The binder covered a patch of helices, loops and a little strand on an FkbM family methyltransferase from Rhodobacterales. Charged side chains lay there beside a tryptophan, a methionine and a tyrosine, and the 87-residue minibinder met them mainly with its third helix and the loop that follows it.

Target sequence: MARYEVHGVKLRVPGKAMNAGLRQALENGNYEWNERLALTRHVTPEDRVLDIGAGVGFISSIAAQAVGGAQVVSVEASPLLQEVLRSNLDDNGAQAARLVHAAVVPDSHDGETVTFAVTGAFWASALAGHETGKAEIVTVPAVKLSALLEAHQPTIVVMDVEGAEVEFCEQDWPACVRLLILEIHTSKYPPAVVKRIFDGFSAQGFTIMPWGTRGEVITLQRVYDESGAVLR

Starting binder sequence: SAEALAKAKAEIKAAMKELSKEAKAAVKKGSSKKAFRRVLKKLIRVIVNAPPPLKPFARYRAQGLREELFDGYIKTFGVTLTVADID

A model of the two together, with the target as the first chain:
Amino acid sequence: MARYEVHGVKLRVPGKAMNAGLRQALENGNYEWNERLALTRHVTPEDRVLDIGAGVGFISSIAAQAVGGAQVVSVEASPLLQEVLRSNLDDNGAQAARLVHAAVVPDSHDGETVTFAVTGAFWASALAGHETGKAEIVTVPAVKLSALLEAHQPTIVVMDVEGAEVEFCEQDWPACVRLLILEIHTSKYPPAVVKRIFDGFSAQGFTIMPWGTRGEVITLQRVYDESGAVLR
Amino acid sequence: SAEALAKAKAEIKAAMKELSKEAKAAVKKGSSKKAFRRVLKKLIRVIVNAPPPLKPFARYRAQGLREELFDGYIKTFGVTLTVADID
């Protein structure tokens, strides 16, 4: 179990989840740098944060510093990361943060599980049907995005779902979600899909927030009219 | 009431105008990390204390100032403001 401190956050990382790129990012302070800057530029103490793809808990720990652990929900599908995610949150004062061990799925998903391929580094994992070399196949619980949003009523969502964002942009997002920090994956889909993602969110009153948008980390703000209703 | 919301909206505008002056003063040469944090805390307090229908307006009015504070802090100290600086 390797240990790091990244911008004041203590992180343990399982050796099975490690690779050279991740090690370098952790060592030089660049791990999830864009997401951290997006969150810290916009978060207030009254926010409620849903961190989808929480990984080892870096962004969730930062969110808890701003909003308190009880206002943070961390969702992570990888069985490899569940114990370390809890431990890292606890180590950083986020004992009250709620963990959801599940893969987040669209409403169209059939069944209560997702089959998940793990290839050594967590973000190299993929759904079953894409297998390279030493991939391990696991089955994990599924949770609907709509159910998470309804249950937790987040004001800020951080989302890294490795390609599923296309399906999520076309589902209804509650008005309380004022900010979305989204990682898009242009190595996995062409520009037409990127346009579809932005069109789907735009139809629900989301638009670009330049502060916190860098590279493939896209920050979207919700636009409201003078009555406080979402501008559609 | 509509009169109460209009008054609150004007108060938010005035507070942000004063904070703009404080932000510009904080980004000047020789300012301390504490000066930046103080302005940021005041800015966030205006948002938190805004009536619910005016919170989006308060966040919108604060947007440029928050960017200016973060940019000025980086240029002055070589590191970014952290979430611990919000408290």

All structures and changes in binding came from a computational model's assessment of each variant's interface, and none was measured. Each candidate was made from, and compared with, the parent sequence, meaning the best binder up to that point.

The first candidate changed binder Pro56 to Thr and Ile86 to Leu. The proline, in the third helix, had rested against target Tyr224, while the isoleucine, in the terminal loop, had grazed target Val43. Predicted affinity decreased sharply. The model could not place the binder reliably, and the two mutations' effects could not be separated.

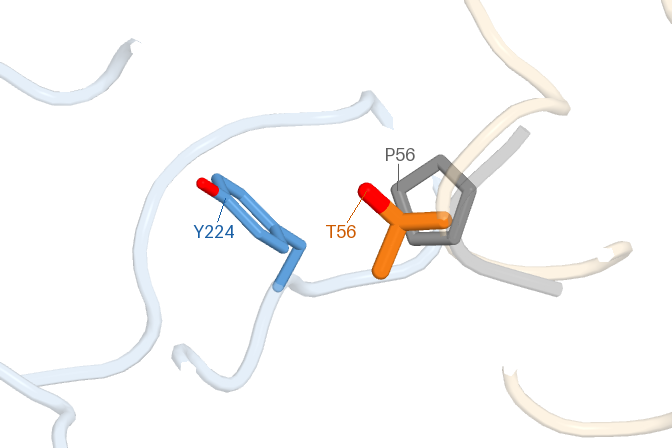
Pro56 to Thr overlaid on the parent's pose near target Tyr224, with the old side chain gray, the new one orange and target residues blue. Only one of the repeated predictions is pictured each time, with dashes for its possible hydrogen bonds; the text goes by what most predictions agree on, which may be fewer bonds.

Lys9 to Arg altered a first-helix residue that had formed a salt bridge with target Glu226. The predicted effect was positive, and this became the parent sequence. The arginine made only glancing contact with that glutamate, so the contacts did not explain the gain.

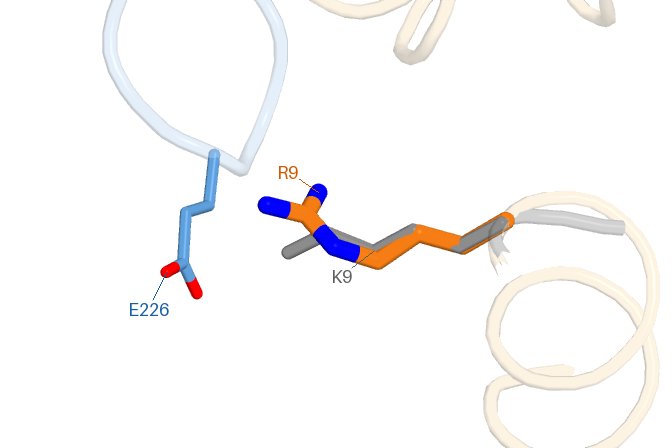
Lys9 to Arg beside target Glu226.

Lys55 to His and Arg59 to Ala came together in the third helix. The lysine had paired with target Glu46, and the arginine had lain against target Arg178 despite their like charges. This candidate was expected to be a much weaker binder. No dependable arrangement emerged, perhaps because both long side chains had supported the interface.

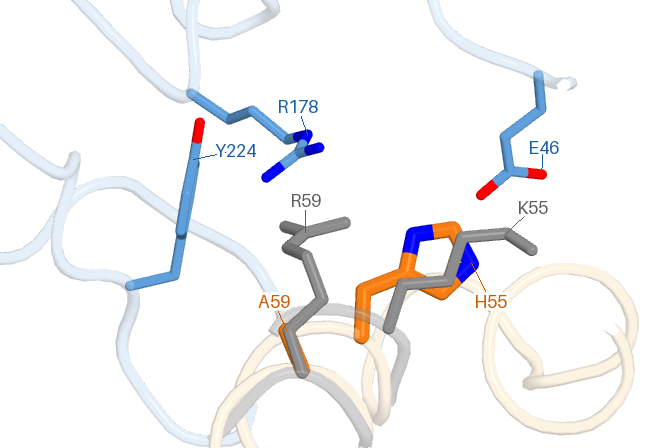
Lys55 to His and Arg59 to Ala overlaid on the parent's pose, with target Glu46, Arg178 and Tyr224.

Further along that helix, Gln63 to Phe and Glu67 to Met replaced residues touching target Met209 and Trp211, respectively. The pair was predicted to destabilize the complex greatly. Both contacts survived, and the phenylalanine also reached the tryptophan, suggesting that more hydrophobic contact here was not enough.

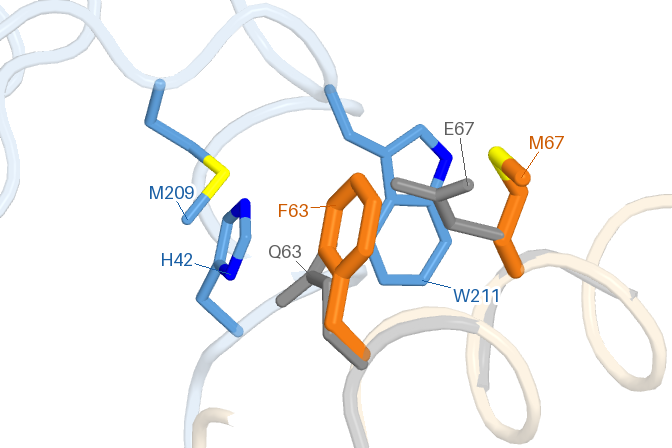
Gln63 to Phe and Glu67 to Met, with target His42, Met209 and Trp211.

Another candidate combined Arg66 to Asn with Glu67 to Ile. Both old residues had touched target Trp211, and the arginine had hydrogen-bonded to the target backbone from Thr40 through Val43. The predicted effect was strongly negative, leaving the binder's position uncertain. Asparagine was probably too short to reproduce those bonds, though the isoleucine may have contributed.

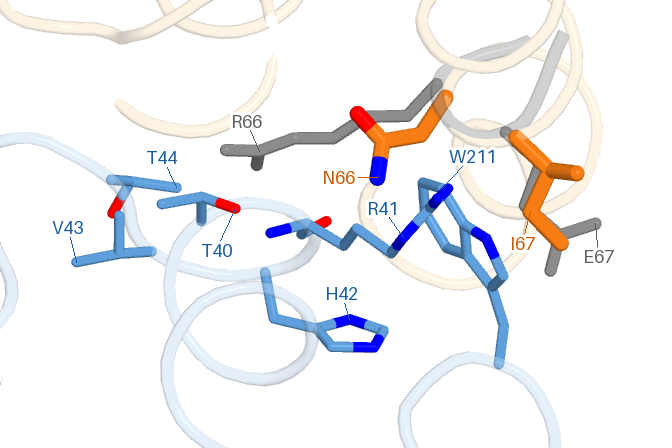
Arg66 to Asn and Glu67 to Ile overlaid on the parent's pose, with target Thr40 through Thr44 and Trp211.

Asp71 to Ile changed a third-helix residue that had made a salt bridge with target Arg41. It was expected to reduce affinity severely, and the model found no convincing complex. The likely cost was leaving the arginine with a neighbor that offered neither charge nor hydrogen bonding.

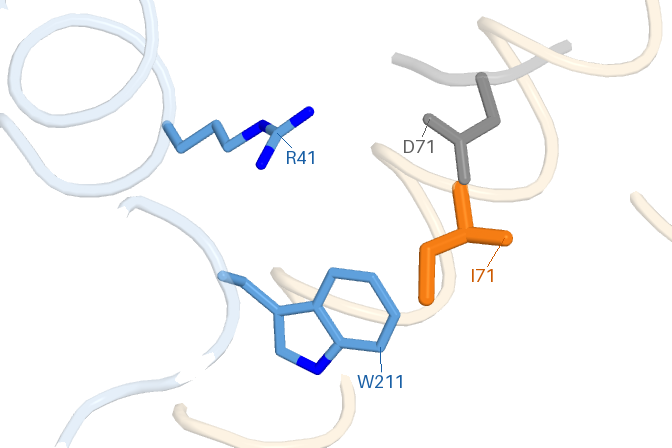
Asp71 to Ile near target Arg41 and Trp211.

Pro56 to Val exchanged only the residue resting on target Tyr224. Predicted affinity fell steeply. Valine still touched the tyrosine, but binder Val48 lost target Glu46 and binder Val83 lost target Val43. Proline's constrained backbone may have helped set how the binder sat.

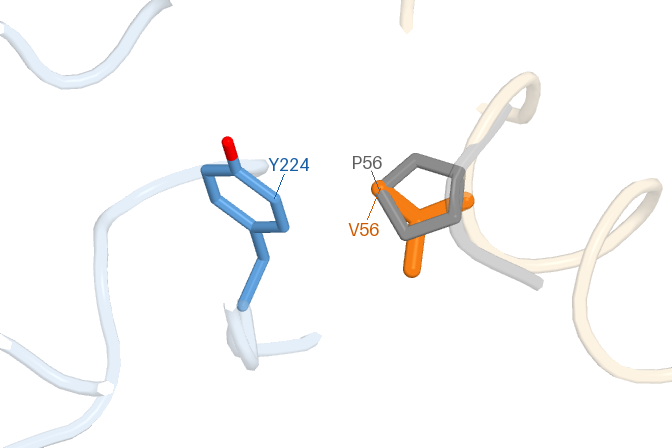
Pro56 to Val beside target Tyr224.

Arg59 to Leu replaced the binder side chain lying against target Arg178. The result was expected to be a far weaker binder, and it had no well-defined placement. Arginine's reach or polar tip apparently mattered more than any repulsion between the two positive charges.

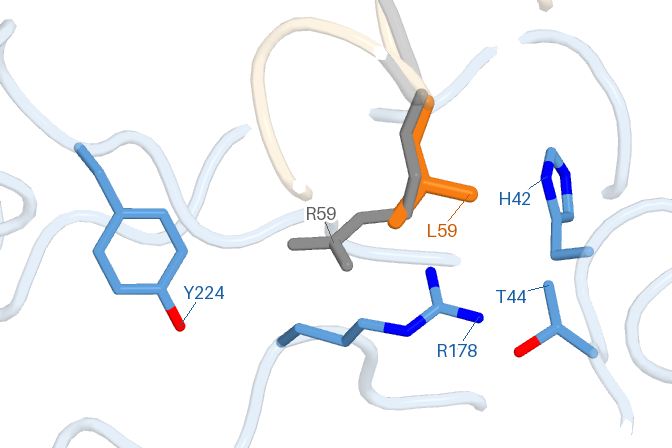
Arg59 to Leu among target His42, Thr44, Arg178 and Tyr224.

Glu67 to Leu was paired with Val83 to Trp. The glutamate had touched target Trp211, while the loop valine had nestled among target Thr40, Val43, Ile62, Gln65 and Ala66. The predicted effect was negative. Leucine met target Arg41 and Trp211, and the new tryptophan traded target Thr40 and Ile62 for Pro45, possibly because it was too bulky for the valine's niche.

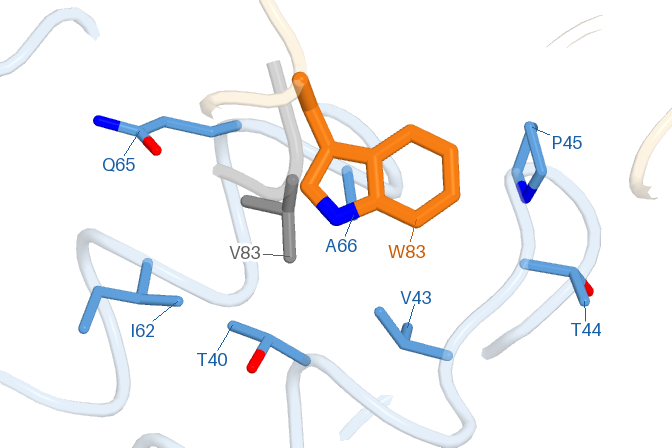
Val83 to Trp among target Thr40, Val43, Pro45, Ile62, Gln65 and Ala66.

Lys55 to Arg changed the binder's salt-bridge partner for target Glu46. Predicted affinity decreased. The new arginine held no lasting target contact, although binder Arg59 took up a bridge to the glutamate. Positive charge alone seemed insufficient at position 55.

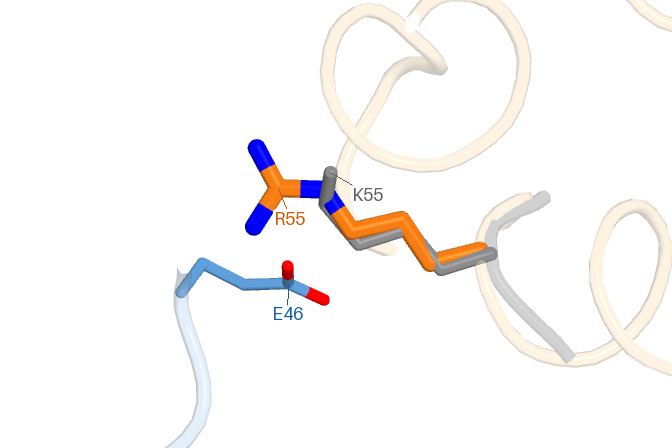
Lys55 to Arg beside target Glu46.

Asp71 to Tyr put an aromatic ring where the carboxylate had paired with target Arg41. Predicted affinity was essentially unchanged, and the parent sequence was kept. Tyrosine hydrogen-bonded to that arginine, while binder Glu67 formed a salt bridge with it. These polar contacts may explain why tyrosine was tolerated where isoleucine was not.

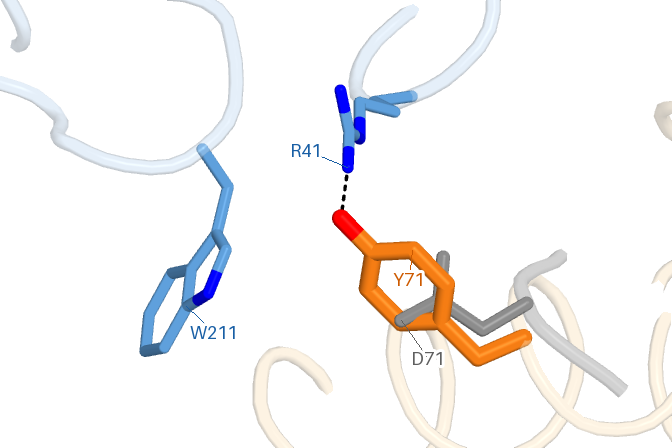
Asp71 to Tyr near target Arg41 and Trp211.

Glu67 to Asp shortened the side chain on target Trp211, and Asp87 to Gln altered the binder's last residue, which had lacked a consistent partner. Together they were expected to enhance affinity, and both entered the parent sequence. The new aspartate formed a salt bridge with target Arg41 and a hydrogen bond with target Trp211. The glutamine hydrogen-bonded to the backbone of target Val43 and touched target Pro45 and Ala66. Either set of polar contacts could have supplied the gain.

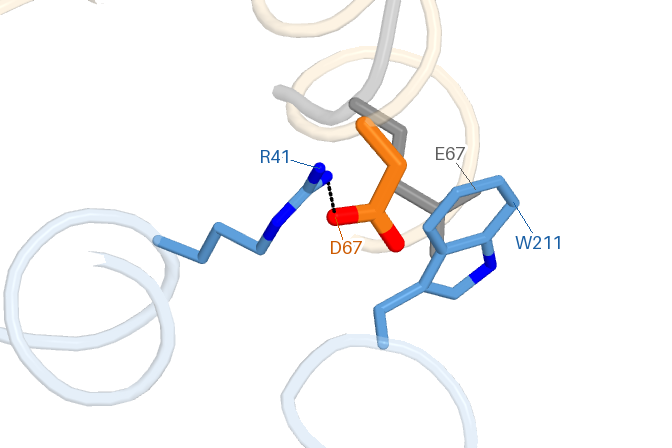
Glu67 to Asp with target Arg41 and Trp211.

Tyr60 to Arg changed a third-helix residue with no persistent target contact. It was predicted to destabilize the complex markedly. The arginine only brushed target Tyr224, and binder Phe70 lost target Leu37. Such small shifts did not readily explain the result, though the tyrosine may have supported the binder's own fold.

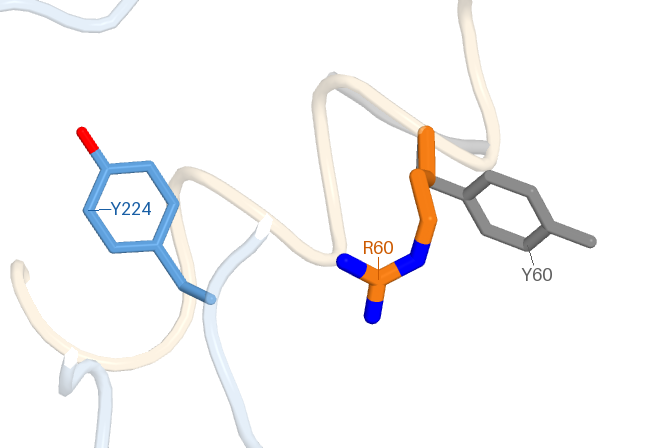
Tyr60 to Arg near target Tyr224.

Lys55 to Met and Asp67 to Tyr replaced the salt-bridge partners of target Glu46 and Arg41, the aspartate having also bonded to target Trp211. This candidate was expected to be a weaker binder. The new side chains touched the same residues without those polar bonds, and binder Asp71 also lost its bridge. A new bridge from binder Arg59 to target Glu46 apparently did not compensate.

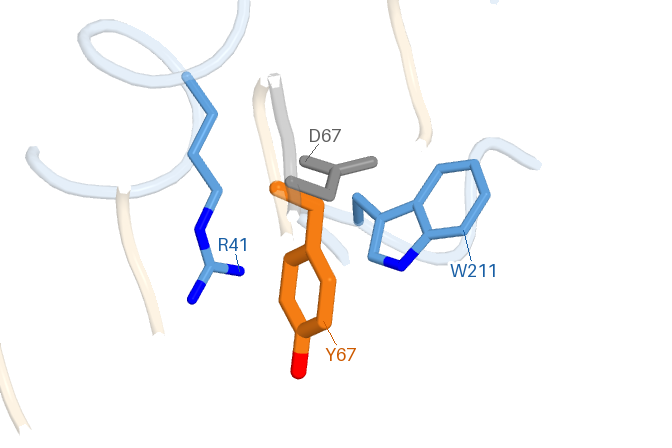
Asp67 to Tyr with target Arg41 and Trp211.

Pro56 to Leu put a larger side chain at the contact with target Tyr224. The predicted effect was heavily negative, with no reliable binding geometry. Alongside the threonine and valine results, this suggested a need for proline's compact ring or rigid backbone.

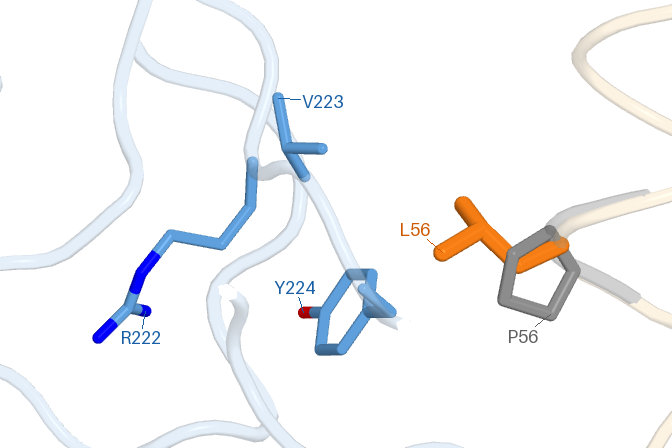
Pro56 to Leu near target Arg222, Val223 and Tyr224.

Arg37 to Lys, in the binder's second helix, accompanied Ile74 to Glu in the third. Neither old residue had engaged the target consistently. Predicted affinity increased, and both mutations were carried forward. The lysine stayed out of contact, while the glutamate just reached target Arg36, perhaps adding a loose electrostatic attraction. Binder Thr80 moved its hydrogen bond from target Arg36 to target His7, and binder Arg66 lost its bond to the backbone of target His42. Neither mutation could be credited alone.

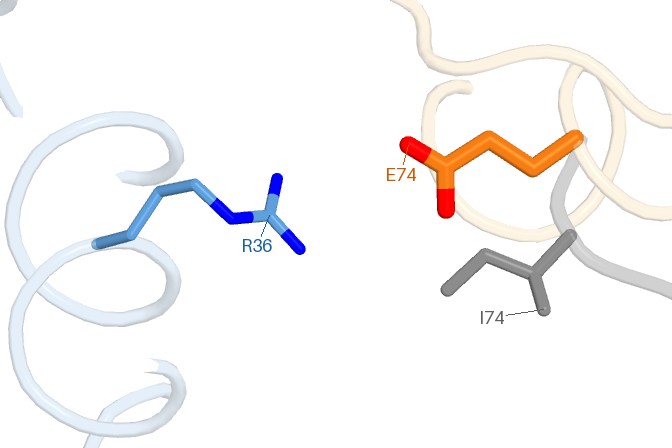
Ile74 to Glu beside target Arg36.

Asp67 to Gln came with Phe70 to Leu. The aspartate had paired with target Arg41 and touched target Trp211, and the phenylalanine, a helical turn away, had covered target Thr40 and Arg41. The combination was expected to reduce affinity. Glutamine hydrogen-bonded to the tryptophan but made no salt bridge, while leucine kept the phenylalanine's partners. The lost charge, the smaller packing surface or both may have been responsible.

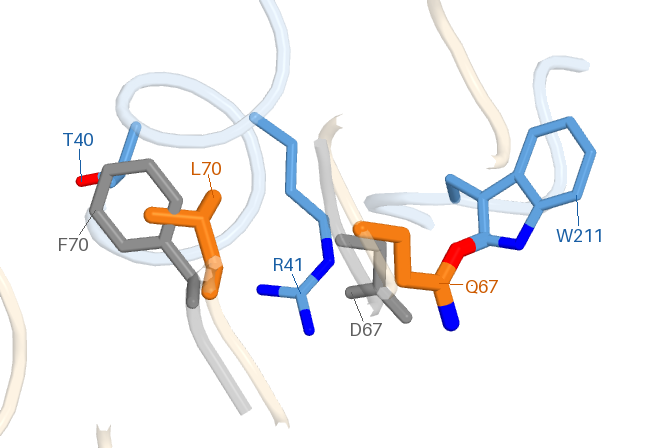
Asp67 to Gln and Phe70 to Leu, with target Thr40, Arg41 and Trp211.

The best design overall carried Lys9 to Arg, Arg37 to Lys, Glu67 to Asp, Ile74 to Glu and Asp87 to Gln. It was expected to be a far stronger binder than the starting sequence, and its interface was modelled with confidence.

Final binder sequence: SAEALAKARAEIKAAMKELSKEAKAAVKKGSSKKAFKRVLKKLIRVIVNAPPPLKPFARYRAQGLRDELFDGYEKTFGVTLTVADIQ

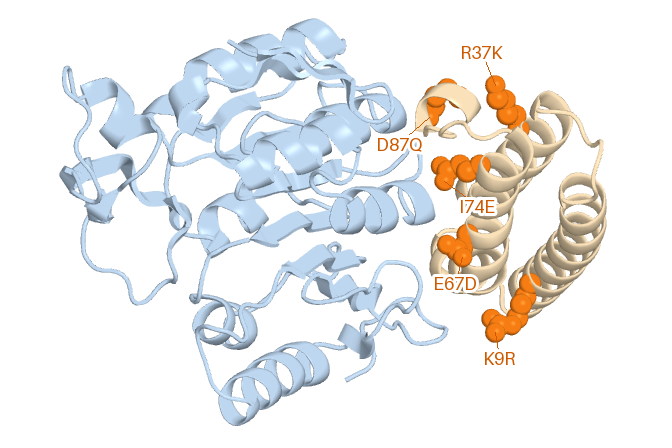
The final complex, with the target pale blue, the binder pale orange and side chains that differ from the start as orange spheres.

The predictions favored a third helix that answered this target with well-placed polar groups. At its center, binder Arg66 bonded to the target backbone, while Asp67, Phe70 and Asp71 surrounded target Arg41. Position 67 did best with a short acid, although it was never varied alone, and position 71 appeared to need a side chain able to bond to that arginine. Earlier in the helix, the preferences were for Lys55 opposite target Glu46, Pro56 against target Tyr224 and Arg59 beside target Arg178, with Tyr60 retained. In the binder's terminal loop, the favored design had Thr80 bonded to target His7, a compact Val83 among target Thr40, Ile62, Gln65 and Ala66, and glutamine at the end.

The predictions argued against replacing the proline, exchanging binder Lys55 even for arginine, or removing binder Arg59 merely because it faced a like charge. They also disfavored every candidate that put a hydrophobic side chain at position 63 or 67, despite the nonpolar surface offered by target Met209 and Trp211.